How does a binder grip a surface made largely of small, polar residues? This site on Escherichia coli antigen 43 (Ag43), an autotransporter involved in biofilm formation, consists of strands and loops rich in serine, threonine, glycine and alanine. Covering such a surface displaces water, and the lost hydrogen bonds need replacing.

Target sequence: MEGKADNVVLENGGRLDVLTGHTATNTRVDDGGTLDVRNGGTATTVSMGNGGVLLADSGAAVSGTRSDGKAFSIGGGQADALMLEKGSSFTLNAGDTATDTTVNGGLFTARGGTLAGTTTLNNGAILTLSGRR

Starting nanobody: QVQLVESGGGLVQAGGSLRLSCTASGYTGTFQGMAWYRQAPGKERELVAAIGLFGNTNYADSVKGRFTISRDNTKNTVSLQMDSLKPEDTAVYYCNAESADPSRGRVRDFWGQGTQVTVSS

Predicted starting complex, target first:
């Protein structure tokens, strides 16, 4: 069990930090909750509720369900179908790819990585582009 | 191989009800997302309803209050209860299931072959 979190519900200021080399499974992130998955951390079977906050970069491994019931995945230098709501933040590292990202009031920072498919910006979303590519 | 099989389509009069069901086989895990899409003649396929692993749902505005999506994770089954049907609901309805692979950062989509729903006035 050491270095693992299992069946955690985050709400009302609750926070889980998944550090490098550590894992969490079956995490629900409801309004006021925050899941922060560091580079090299792993969180599987994540369920994002309305108002839940996800913090990650493309060096993390995160898989689960968006607040609208659709799946998303981050891992292996890629992000697919990620949805970033208000308060959420994702950083795409150089050399990595994010496909079909929806930013609904959150922050998407691309540091030289590739944006593939359609990137949708809604509700005060912030997209920051940096790097040479 | 993963296969999705829809059932429950058919002909119904306006105001009637149908229940669609879809069962996935050939998949050893639980899908992160399951959904129903529909395509009417001459139109693009559109999302009708989606349901996540823990029951969070999303509905197209045109079906809210009339349709209910549900899933049974132990059987990898998704269902769509369609009440108060209207002629404009006539379409081929497609089951969709999604898996998320964190090792590759990929979402994979699987689709059924579709089932016809026809609503007569």
């Amino acid at each position: 069990m050491e270095g693992k979190a299992d069946n955690v519900v985050l709400e009302n200021g609750g926070r889980l930090d998944v550090l490098t080399g550590h894992t969490a499974t079956n995490t629900r992130v409801d309004d006021g909750g925050t899941l922060d998955v560091r580079n090299g951390g792993t969180a599987t079977t994540v369920s994002m509720g309305n108002g839940g906050v996800l913090l990650a970069d493309s060096g993390a491994a995160v898989s689960g369900t968006r607040s609208d019931g659709k799946a998303f995945s981050i891992g292996g230098g890629q992000a697919d179908a990620l949805m970033l709501e208000k308060g959420s933040s994702f950083t795409l590292n150089a050399g990595d790819t994010a496909t079909d990202t929806t930013v609904n009031g959150g922050l998407f920072t691309a540091r030289g990585g590739t944006l593939a498919g359609t990137t949708t910006l809604n509700n005060g979303a912030i997209l920051t582009l940096s790097g040479r590519r | 191989q993963v296969q999705l099989v829809e059932s429950g389509g058919g002909l119904v009069q306006a105001g009637g009800s149908l229940r669609l069901s879809c069962t996935a086989s050939g998949y050893t895990g639980t899908f992160q997302g399951m959904a129903w899409y529909r395509q009417a003649p001459g139109k693009e396929r559109e999302l009708v309803a989606a349901i996540g692993l823990f029951g969070n749902t999303n509905y197209a505005d045109s079906v809210k209050g009339r349709f209910t999506i549900s899933r049974d994770n132990t059987k990898n089954t998704v269902s769509l209860q369609m009440d108060s049907l209207k002629p404009e609901d006539t379409a081929v309805y497609y089951c969709n299931a999604e898996s998320a692979d964190p090792s590759r950062g990929r979402v994979r989509d699987f689709w059924g072959q579709g089932t016809q729903v026809t609503v007569s006035s």

All structures and outcomes here come from computation, and none from experiment. Numbering is sequential along each chain, not by an antibody scheme. Ag43 residues are marked "target"; all others belong to the nanobody, whose binding loops are CDR1, CDR2 and CDR3.

How do G52L, E98L and R106K affect the starting design? G52 in CDR2 grazes target T65 and G69. In CDR3, E98 forms a salt bridge with target K70 and hydrogen-bonds to the target A71 backbone, while R106 bonds to target S73 and Q78.

Prediction: The candidate ranks far lower, with no reliable pose. Leucine cannot make glutamate's polar bonds and may be too large at position 52, though neither effect is isolated.

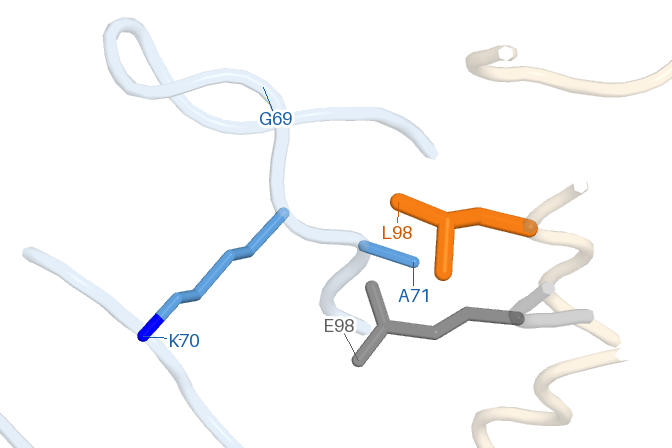
E98L near target G69, K70 and A71, with the old side chain gray, the new one orange and the target blue. The close-ups each come from a single predicted structure, whose polar contacts are dashed; the description keeps to bonds found in a majority of the models.

What about G33S, N58S and S99A? G33 in CDR1 lightly meets target G69 and A71, N58 in CDR2 rests against target D68, and S99 in CDR3 has no lasting contact.

Prediction: This ranks higher and becomes the best design so far. S33 hydrogen-bonds to the target G69 backbone and sits against target K70 and A71, while S58 bonds to the target D68 backbone. A99 stays uninvolved. Small hydroxyl groups plausibly suit this exposed backbone, outweighing some contacts lost by Q32 and E98.

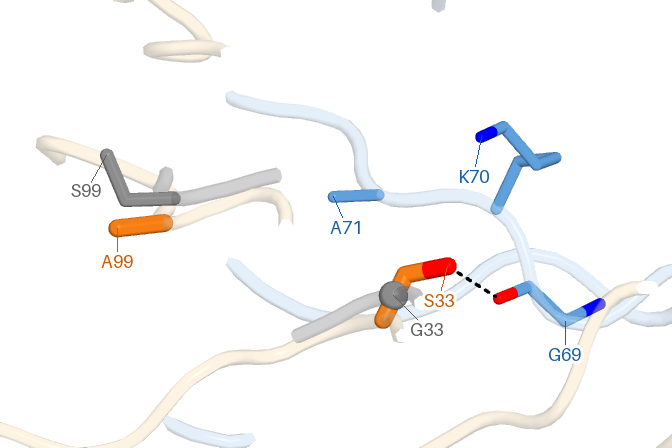
G33S and S99A, shown with target G69, K70 and A71.

With those mutations kept, what do F54Y, S103G and R106I do? F54 in CDR2 lies against target N26, T45 and S47. In CDR3, S103 brushes target G75 and G76, and R106 now only skims target S73, Q78 and D80.

Prediction: The design ranks much lower. Its pose shifts, Y54 and I106 have no stable partners, and the backbone bonds from D101 and G105 disappear. Tyrosine's extra hydroxyl may fit poorly, but the CDR3 mutations could equally be responsible.

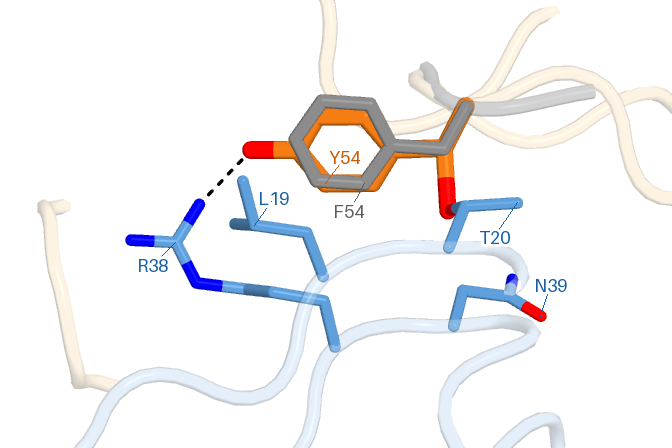
F54Y, shown with target L19, T20, R38 and N39.

Where do T57Q, G105Y and R106S place a candidate? T57 in CDR2 grazes target S67 and D68, G105 in CDR3 bonds backbone to backbone with target G75, and R106 makes only light contact.

Prediction: Far lower, without a dependable pose. Glycine may permit a close backbone approach that tyrosine obstructs.

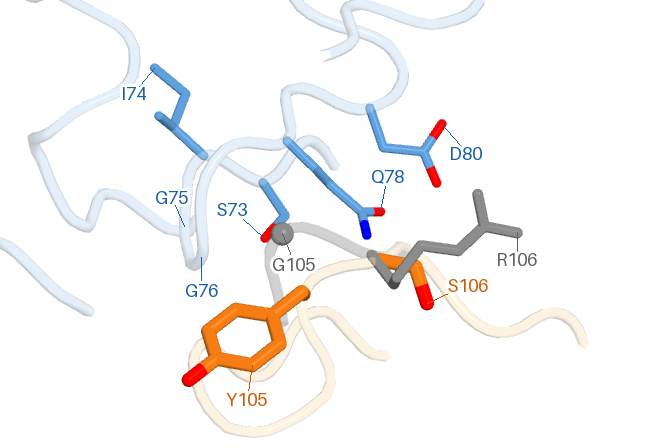
G105Y and R106S beside target S73, G75, Q78 and D80.

How do Q32Y, L53T and N56T fare? Q32 in CDR1 contacts target G64. In CDR2, L53 brushes target T45 and T65, and N56 hydrogen-bonds to the target R66 backbone.

Prediction: No trustworthy pose emerges, and the candidate ranks far lower. Threonine may lack the reach of asparagine's amide, and tyrosine may crowd position 32.

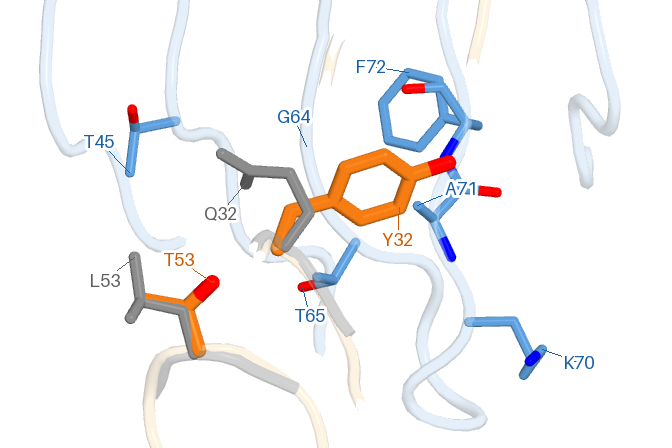
Q32Y and L53T with target T45, G64 and T65.

What follows from S33H, I51T and R106Y? S33 bonds to the backbone of target G69, which I51 in CDR2 grazes, and R106 skims target S73, Q78 and D80.

Prediction: A much lower rank, with the pose uncertain. A histidine ring probably needs more room than serine's place offers, although the other mutations may contribute.

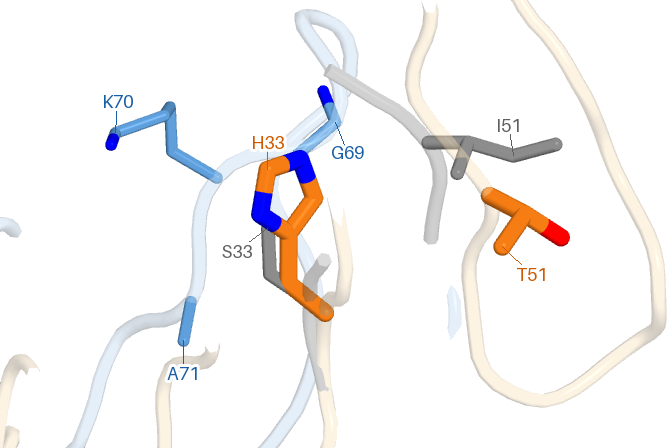
S33H and I51T near target G69, K70 and A71.

What happens with A50P, I51L and D101T? In CDR2, A50 rests against target K70 and I51 brushes target G69. D101 in CDR3 uses its backbone to bond to target S73.

Prediction: The candidate ranks higher and is carried forward. P50 contacts both target G69 and K70, and S58 gains a backbone-to-backbone bond with target D68, though N96 loses its bond to target K70. L51 and T101 keep the earlier contacts. Proline may add packing and steady CDR2.

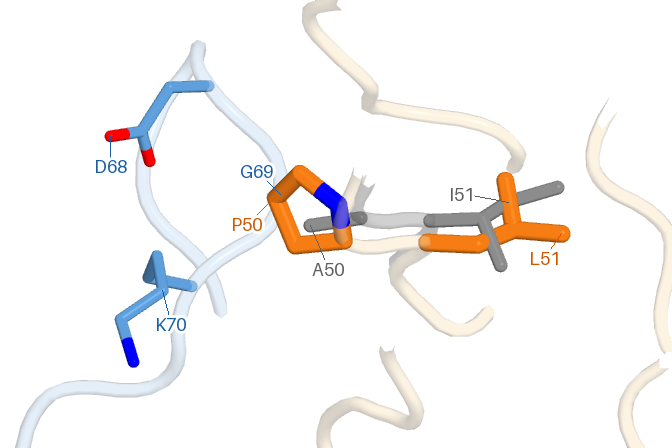
A50P and I51L beside target D68, G69 and K70.

How does this design respond to S33Y, S58N and G105A? The old residues hydrogen-bond to the backbone of target G69, D68 and G75, respectively.

Prediction: It ranks far lower and adopts a different pose, in which none of the new residues holds a contact. Each mutation enlarges a small residue, which likely prevents close approach.

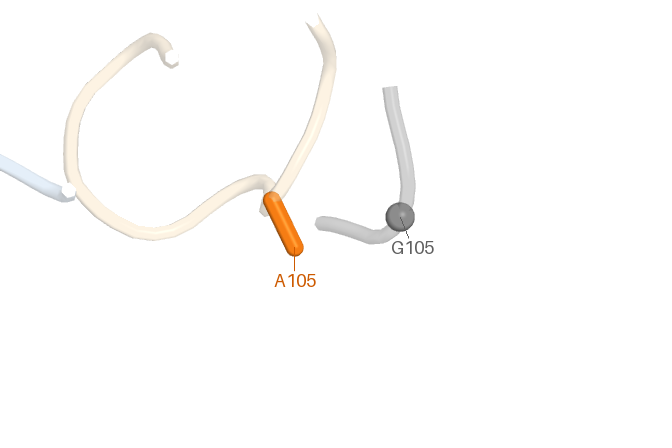
A close view of G105A in the nanobody.

What do S103N and G105R bring? S103 grazes target G75 and G76, while G105 pairs with the target G75 backbone.

Prediction: This candidate ranks lower. N103 remains peripheral, and R105 instead bonds to the target G76 backbone and contacts target Q78. R104 gains packing, but T101 loses its bond to target S73, and P102 leaves target T44 and S63. The new contacts apparently fail to compensate for disturbing CDR3.

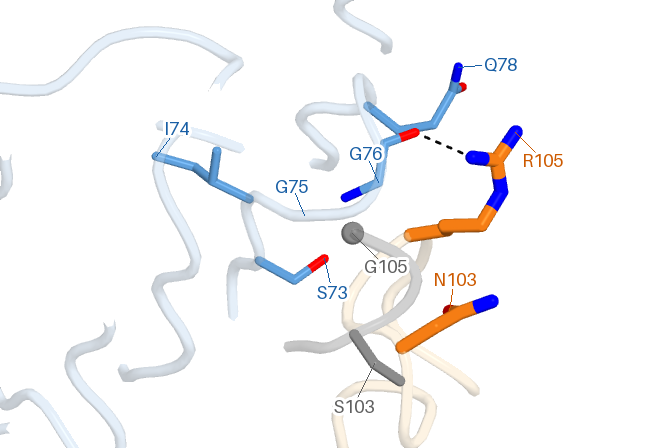
G105R and S103N with target S73, G75, G76 and Q78.

How do L53Y and T101D compare with the best design so far? L53 lightly meets target T45 and T65, and the T101 backbone bonds to target S73.

Prediction: The pair ranks higher and is kept. Y53 settles against target T45, Q32 gains a hydrogen bond to that threonine, and F54 regains target N26. The restored D101 keeps the backbone bond. Better packing from the aromatic ring is a plausible cause, though it is not tested alone.

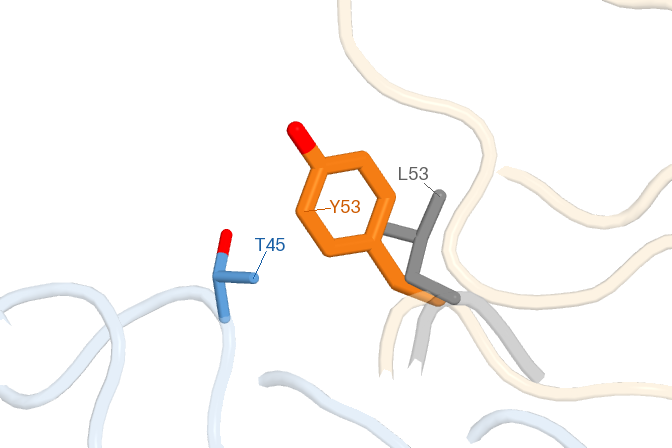
L53Y beside target T45.

What results from S33R, P102R and S103Y? S33 bonds to target G69 and contacts target K70, P102 in CDR3 lies against target A61 and S63, and S103 brushes target G75 and G76.

Prediction: The design ranks far lower and cannot be placed reliably. Long, charged arginines probably fit badly where compact residues meet the target.

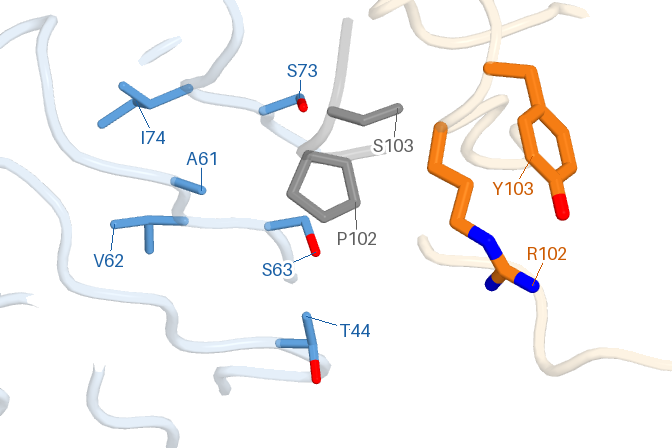
P102R and S103Y with target T44, A61, S63 and S73.

And L51I, T57L and R108E? L51 grazes target G69, T57 skims target S67 through G69, and R108 in CDR3 has no regular partner.

Prediction: This ranks higher, becoming the best design so far. I51 and L57 still touch only lightly and E108 remains unengaged, so the contacts do not explain the gain.

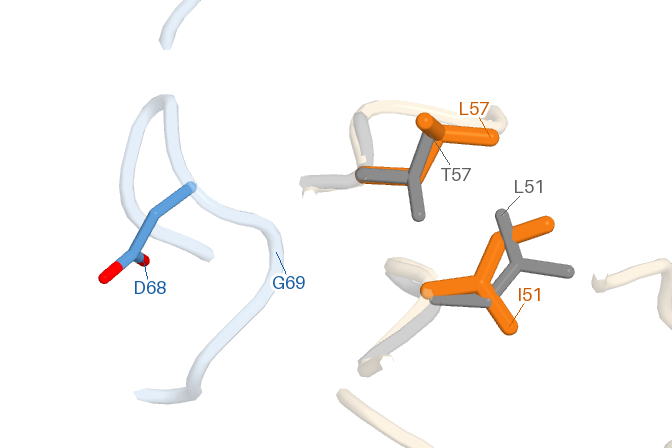
T57L and L51I near target D68 and G69.

What is the effect of F54W, N56H and V107Y? F54 covers target N26, R28, T45 and S47. N56 bonds to target S47 and T65 and the backbone of target M48 and R66. V107 in CDR3 nestles against target A71, F72 and D80.

Prediction: The candidate ranks much lower, lacking a credible pose. Larger rings may overfill these spots, and histidine may not reproduce asparagine's bonding geometry.

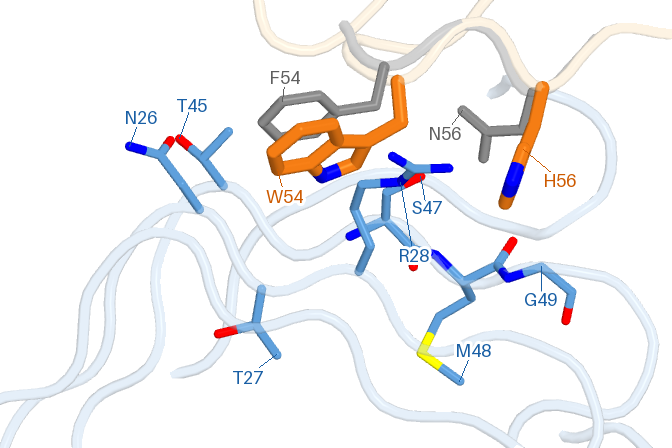
F54W and N56H with target N26, R28, T45, S47 and M48.

Where do F54G, N96F and D101H lead? F54 covers the patch around target T45, N96 in CDR3 now has no stable contact, and the D101 backbone bonds to target S73.

Prediction: To a far lower rank and an unresolved pose. Glycine removes the ring's packing surface, a likely cost, though either added ring could also interfere.

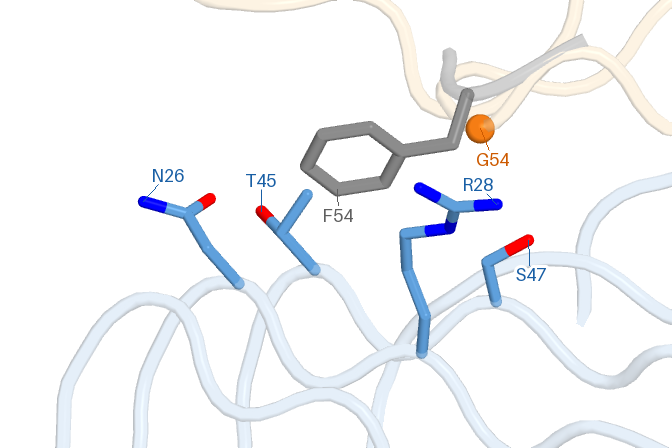
F54G beside target N26, R28, T45 and S47.

How does a candidate with Q32F, P50A and P102G do? Q32 bonds to target T45 and contacts target G64, P50 meets target G69 and K70, and P102 meets target A61 and S63.

Prediction: It ranks far lower, with no convincing placement. Phenylalanine cannot replace glutamine's hydrogen bond, and removing prolines may loosen the loops. Earlier designs hold their pose with A50, which suggests the other mutations matter more.

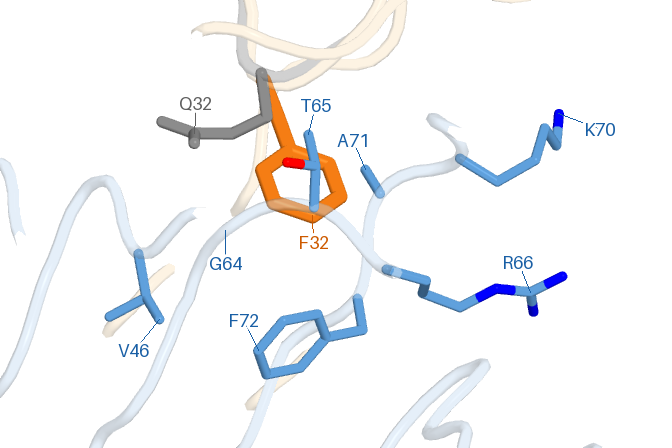
Q32F with target G64, T65, K70 and A71.

The best design overall is the one that adds L51I, T57L and R108E. It ranks far higher than the start and has a confidently predicted interface. Its net mutations are G33S, A50P, L53Y, T57L, N58S, S99A and R108E.

Final sequence: QVQLVESGGGLVQAGGSLRLSCTASGYTGTFQSMAWYRQAPGKERELVAPIGYFGNLSYADSVKGRFTISRDNTKNTVSLQMDSLKPEDTAVYYCNAEAADPSRGRVEDFWGQGTQVTVSS

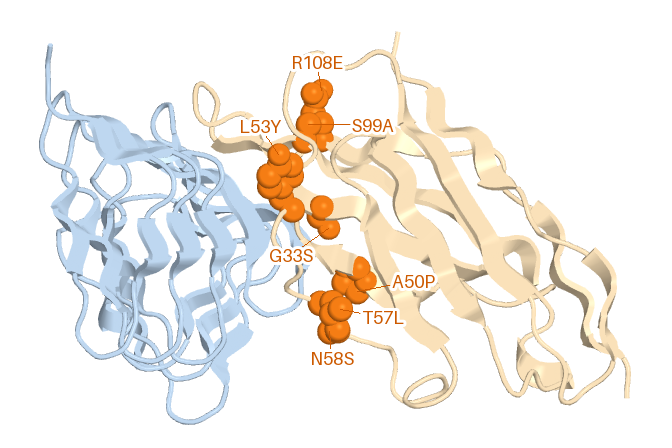
The final complex, with the target pale blue, the nanobody pale orange and side chains differing from the start as orange spheres.

The predictions favor a close fit to the target's backbone. Around target D68 through A71, that means small hydroxyl side chains at 33 and 58, compact P50, and acidic E98 joining framework Y37 to hold target K70. Around target T45 and S47, they favor aromatic packing from Y53 and F54, flanked by hydrogen-bonding amides at 32 and 56. In CDR3, they favor modest nonpolar side chains at 102 and 107, with backbone bonds from G105 and from position 101, where aspartate and threonine both serve.

Candidates rank lower when they enlarge S33 or G105, or replace Q32, F54, N56, E98 or P102. Changes to R106 also appear only in lower-ranked candidates, despite its light contact. Because the mutations come in groups, these are patterns to avoid rather than proven effects of single residues.